Ranking variants of a minibinder against BetI

The starting design is a 69-residue minibinder that rests three helices and a loop tail against BetI, an HTH-type transcriptional regulator from Alphaproteobacteria.

Target sequence: MTGAATLTRGQGTQPGPSSGEGEKRRQILEGARQVFMASGFDGASMGEIAKAAGVSKGTLYVYFDSKEALFEALTVEEKEGLAENLFRLDEADPDVRAVLTRLGASYLAMMARPEHVSIIRMVIGACEKFPRFGQAFYEAGPACGVGRLKAYLDAQVTAGRLRACDTELAAKHFLQLCQAGMLTRLLFNAGAAPTDDEIRHRVTEAVRVFHAGYGPEV

Starting design: SESEEYLRELDRLIEDGTDPHVVSVFFWIFIKILEEDGDLAFAEEQRRRHYNYAARHGVSFGSPKFFFF

The binder's helix 1 meets target Phe130, helix 2 covers target Ile119, Met122, Phe133 and Phe137, and helix 3 lies along target Phe36, Phe41 and Phe71. All structures and binding effects here are computed, not measured. Each trial makes swaps in the best binder so far, called the template, and is compared with it.

1. Do phenylalanine in place of Glu5, leucine in place of Val22 and asparagine in place of Phe69 make the binder stick better? Prediction: No, binding worsens, so the template stays. In helix 1, Phe5 adds target Lys129 to its Phe130 contact, while tail position 69 remains loosely engaged. In helix 2, Leu22 keeps valine's partners, but nearby His21 and Phe26 lose target Glu115 and Met122. Crowding by leucine is plausible, though no swap is isolated.

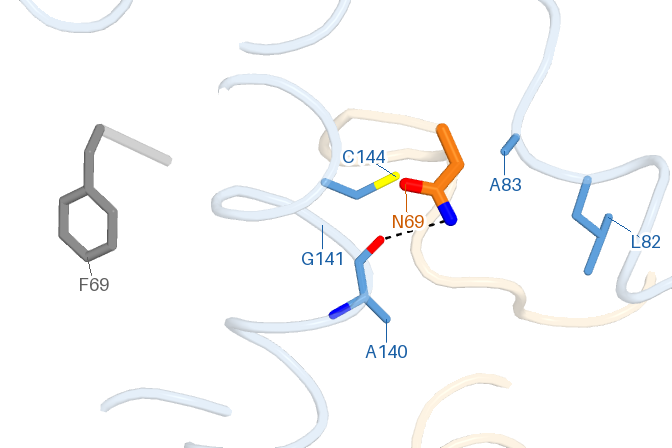
Asparagine (orange) in place of Phe69 (gray), with target residues including Ala140, Gly141 and Cys144 in blue. The close-ups each come from a single predicted structure, whose polar contacts are dashed; some don't hold up in repeat predictions, and the text doesn't count them.

2. What is the expected outcome of serine in place of His21 and valine in place of Ile29? Prediction: Probably unchanged binding, and neither is kept. In helix 2, Ser21 only grazes histidine's partner, target Glu115. Val29 still reaches target Phe133 and Phe137, suggesting that a shorter hydrophobic side chain suffices.

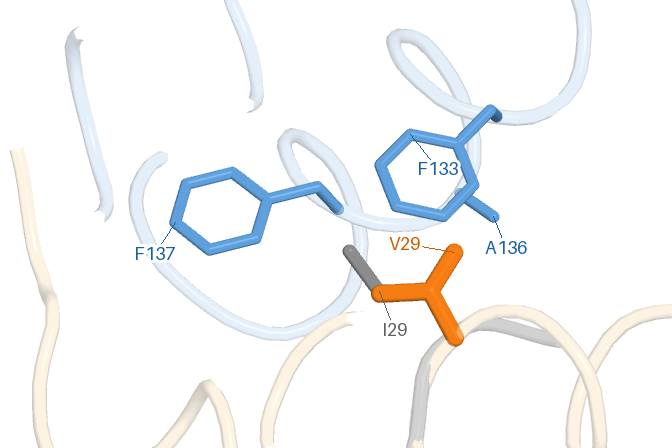
Valine in place of Ile29, with target Phe133, Ala136 and Phe137.

3. True or false: with phenylalanine in place of Ile33, the binder no longer binds as well as the template. Prediction: True, it binds less well, so isoleucine stays. This helix 2 position keeps target Arg132 and Ala136 and adds Phe133. Despite the extra contact, the rigid ring may be too bulky here.

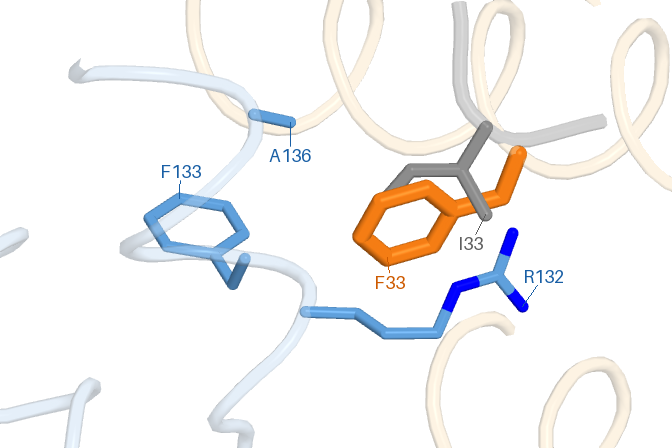
Phenylalanine in place of Ile33, with target Arg132, Phe133 and Ala136.

4. Are serine in place of Phe61 and isoleucine in place of Phe67 harmful or helpful? Prediction: Roughly neutral, and the template stands. In the tail, Ser61 largely lets go of target Met37, while position 67 moves from target Phe87 to His116, Ile119, Ile120 and Phe137. The tail seems able to exchange one hydrophobic resting place for another.

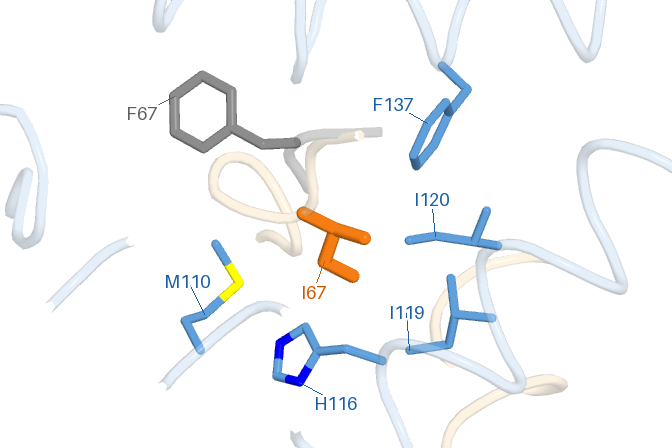
Isoleucine in place of Phe67, with target His116, Ile119, Ile120 and Phe137.

5. Give a verdict on methionine in place of Tyr6: tighter, looser or the same binding? Prediction: Tighter, and this becomes the template. In helix 1, tyrosine touches target Phe130 and Phe133, whereas methionine touches only Phe130. Binder Phe67 gains target Phe137, and binder Glu2 loses its salt bridge to target Arg132. A flexible hydrophobic chain may fit more comfortably, but the contacts do not clearly explain the gain.

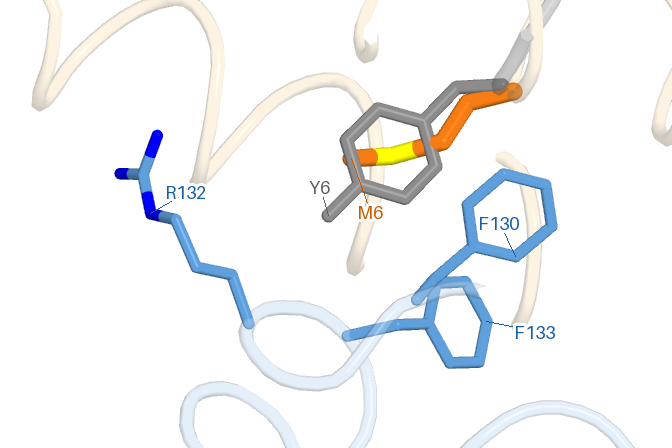
Methionine in place of Tyr6, with target Phe130, Arg132 and Phe133.

6. Does serine in place of Phe66 improve the binder's grip? Prediction: No, binding stays roughly where it was, and the swap is dropped. In the current template, this tail ring lies against target Leu86 and Met110; serine merely brushes Met110 and His116. The ring appears dispensable.

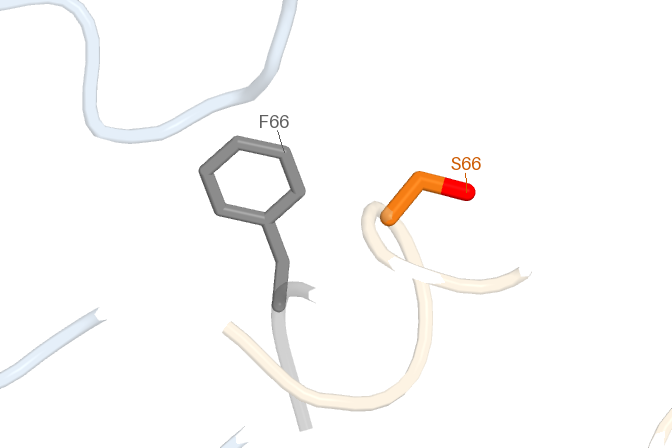
Serine in place of Phe66, with no target residue near enough to be drawn.

7. What should follow from serine in place of Ile29 and isoleucine in place of Phe69? Prediction: Probably diminished binding, so neither is adopted. Ser29 keeps target Phe133 but loses Phe137. Ile69 retains a backbone hydrogen bond to target Gln176 but gives up Ile120, Pro142 and Leu183. The binder shifts, and helix 3 loses contacts with target Phe71 and Thr75. Small, polar serine probably suits the aromatic patch poorly, though either swap could be responsible.

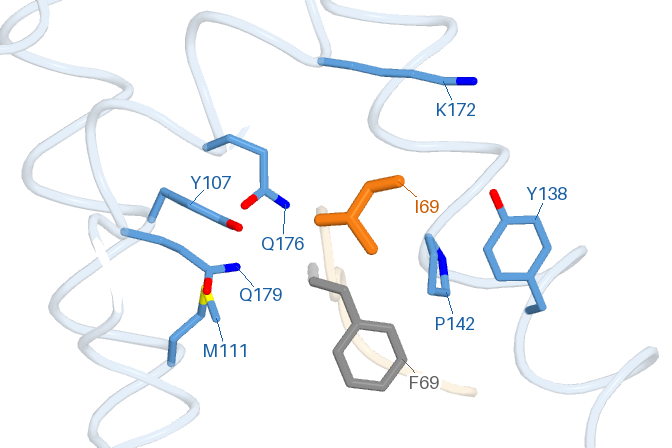
Isoleucine in place of Phe69, with target Tyr107, Pro142 and Gln176.

8. True or false: asparagine in place of Asp19 and histidine in place of Phe67 weaken binding. Prediction: False; it binds about as well, and the template is unchanged. Loop position 19 skims target Glu115 and Ser118 either way. His67 keeps target His116 and Phe137 but loses Ile119 and Ile120, so this tail position seems to tolerate a more polar ring.

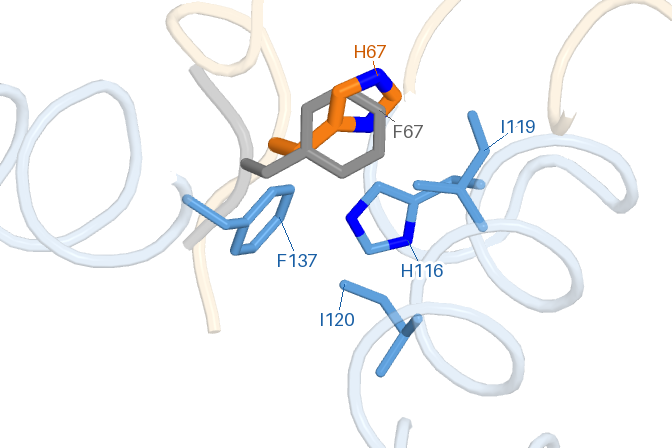
Histidine in place of Phe67, with target His116, Ile119, Ile120 and Phe137.

9. Do alanine in place of Val22 and glycine in place of Phe66 harm or help the complex? Prediction: They help, and both enter the template. Ala22 keeps target Ile119 and Met122 but releases Ser118, which now hydrogen-bonds to binder Asp19. Binder His21 also gains target Ile119, while Gly66 sheds most of the ring's contacts. Since removing that ring is neutral in trial 6, alanine may be letting helix 2 settle closer, although glycine's flexibility could contribute.

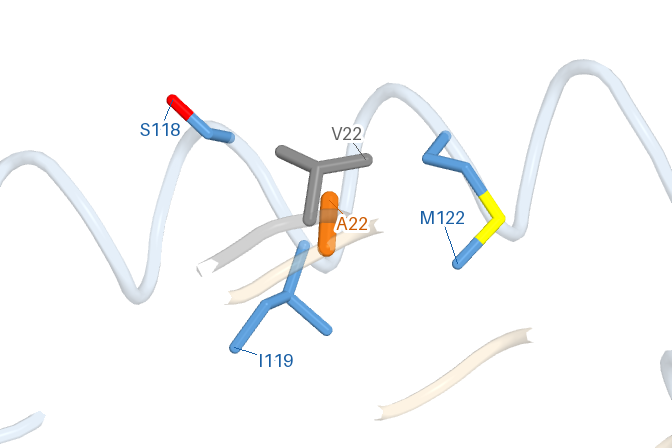
Alanine in place of Val22, with target Ser118, Ile119 and Met122.

10. Is binding tighter, looser or the same with phenylalanine in place of Tyr51? Prediction: About the same, so tyrosine remains. Both rings reach from helix 3 to target Phe36 and Phe71, and phenylalanine adds Phe41. The hydroxyl appears unnecessary in this template.

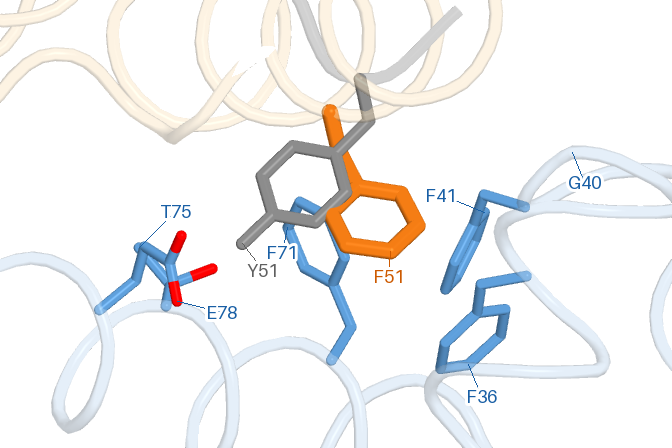
Phenylalanine in place of Tyr51, with target Phe36, Phe41 and Phe71.

11. Does the binder hold on better with isoleucine in place of Ala22, tyrosine in place of Glu35 and valine in place of Pro64? Prediction: No, binding worsens, and all are discarded. Ile22 reaches target Ser118, while binder Asp19 loses its hydrogen bond there. Tyr35, in helix 2, forfeits the salt bridge to target Lys79. In the tail, Val64 keeps target Phe137 and Ala140. Added bulk at 22 and the missing charge pair are both plausible causes.

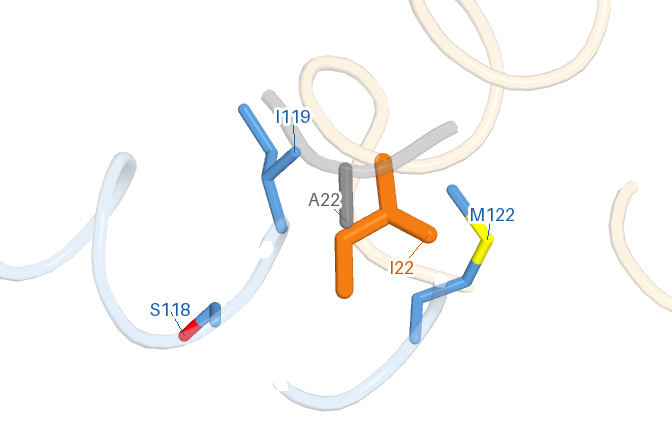
Isoleucine in place of Ala22, with target Ser118, Ile119 and Met122.

12. What is expected from phenylalanine in place of Trp28, lysine in place of Arg47 and serine in place of Lys65? Prediction: Probably unchanged binding, with nothing carried forward. Phe28 in helix 2 and Ser65 in the tail lose target Ala140 and Ala83, respectively. In helix 3, Lys47 leaves target Phe71 and the like-charged Lys79 for a salt bridge with Glu72. These changes may be minor or may cancel.

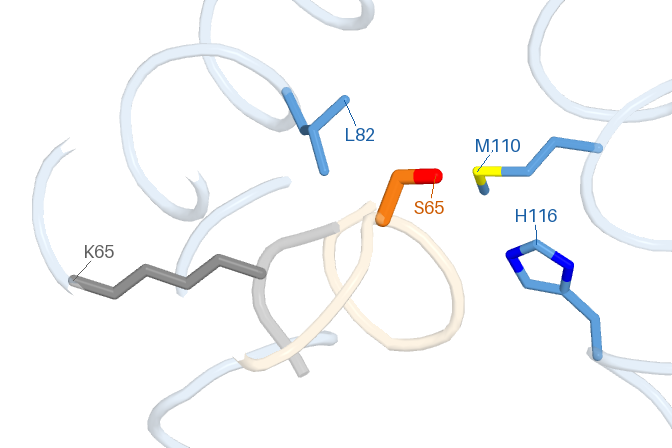
Serine in place of Lys65, with target Leu82, Met110 and His116.

13. True or false: with leucine in place of Ile33, asparagine in place of Phe61 and alanine in place of Phe69, binding falls below the template's. Prediction: False; it binds better, making this the template. Leu33 keeps target Arg132 and Phe133. Ala69 keeps target Pro142 but loses Ile120 and Phe137. Asn61 largely withdraws from target Glu78, which now hydrogen-bonds to binder Tyr51. Freeing that carboxylate may help, but no single swap can take the credit.

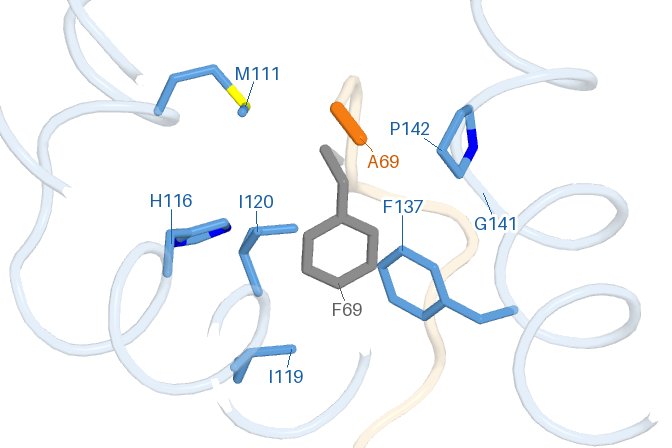
Alanine in place of Phe69, with target Ile120, Phe137 and Pro142.

14. Are glutamate in place of His21 and serine in place of Arg48 harmful or helpful? Prediction: Harmful, so the template holds. Glu21 loses target Ile119 and sits against Glu115, where like charges may repel. In helix 3, Ser48 lacks arginine's reach to target Phe41 and Phe71. The binder shifts, and its Glu35 loses the salt bridge to target Lys79. Either swap could account for the decline.

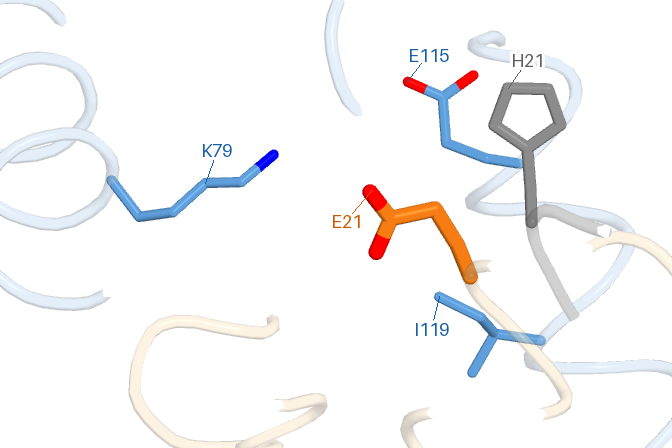
Glutamate in place of His21, with target Lys79, Glu115 and Ile119.

15. Give a verdict on valine in place of Trp28 and tyrosine in place of Pro64: tighter, looser or the same? Prediction: About the same, and neither is retained. Val28 loses target Ala140, while Tyr64 trades target Phe137 and Ala140 for Ile119. Neither original side chain seems essential.

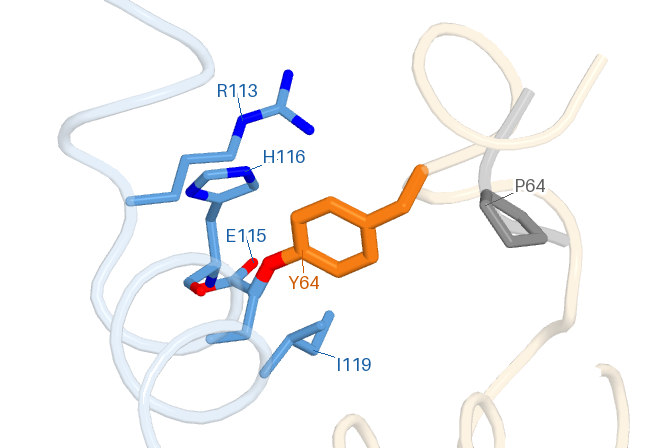
Tyrosine in place of Pro64, with target Glu115, His116 and Ile119.

The best design overall comes from trial 13 and is predicted to bind far better than the start. It carries Met6, Ala22, Leu33, Asn61, Gly66 and Ala69.

Final design: SESEEMLRELDRLIEDGTDPHAVSVFFWIFIKLLEEDGDLAFAEEQRRRHYNYAARHGVSNGSPKGFFA

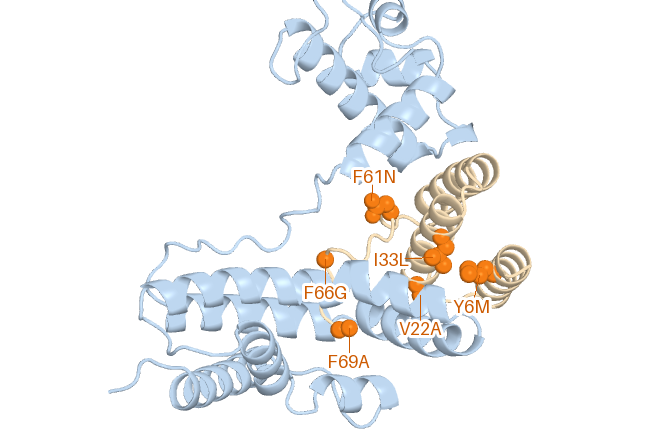
The final complex, with the target pale blue, the binder pale orange and side chains that differ from the start as orange spheres.

Against this target, the predictions favor modestly sized hydrophobic side chains where helix 2 meets target Ile119, Met122, Phe133 and Phe137: alanine at binder position 22, isoleucine or valine at 29, and leucine or isoleucine at 33. Methionine at 6, against target Phe130, is the only improvement isolated by a single swap. Helix 3 covers target Phe36, Phe41 and Phe71 with long Arg48 and an aromatic ring at 51. Around these patches, binder Glu35 pairs with target Lys79, and binder Glu2, Glu36 and Asp37 pair with target Arg132. Position 28 and much of the tail tolerate varied side chains.

The predictions disfavor phenylalanine at binder position 33. Less certainly, because these swaps come in combinations, they argue against leucine or isoleucine at 22, serine at 29 or 48, glutamate at 21, and losing the negative charge at 35.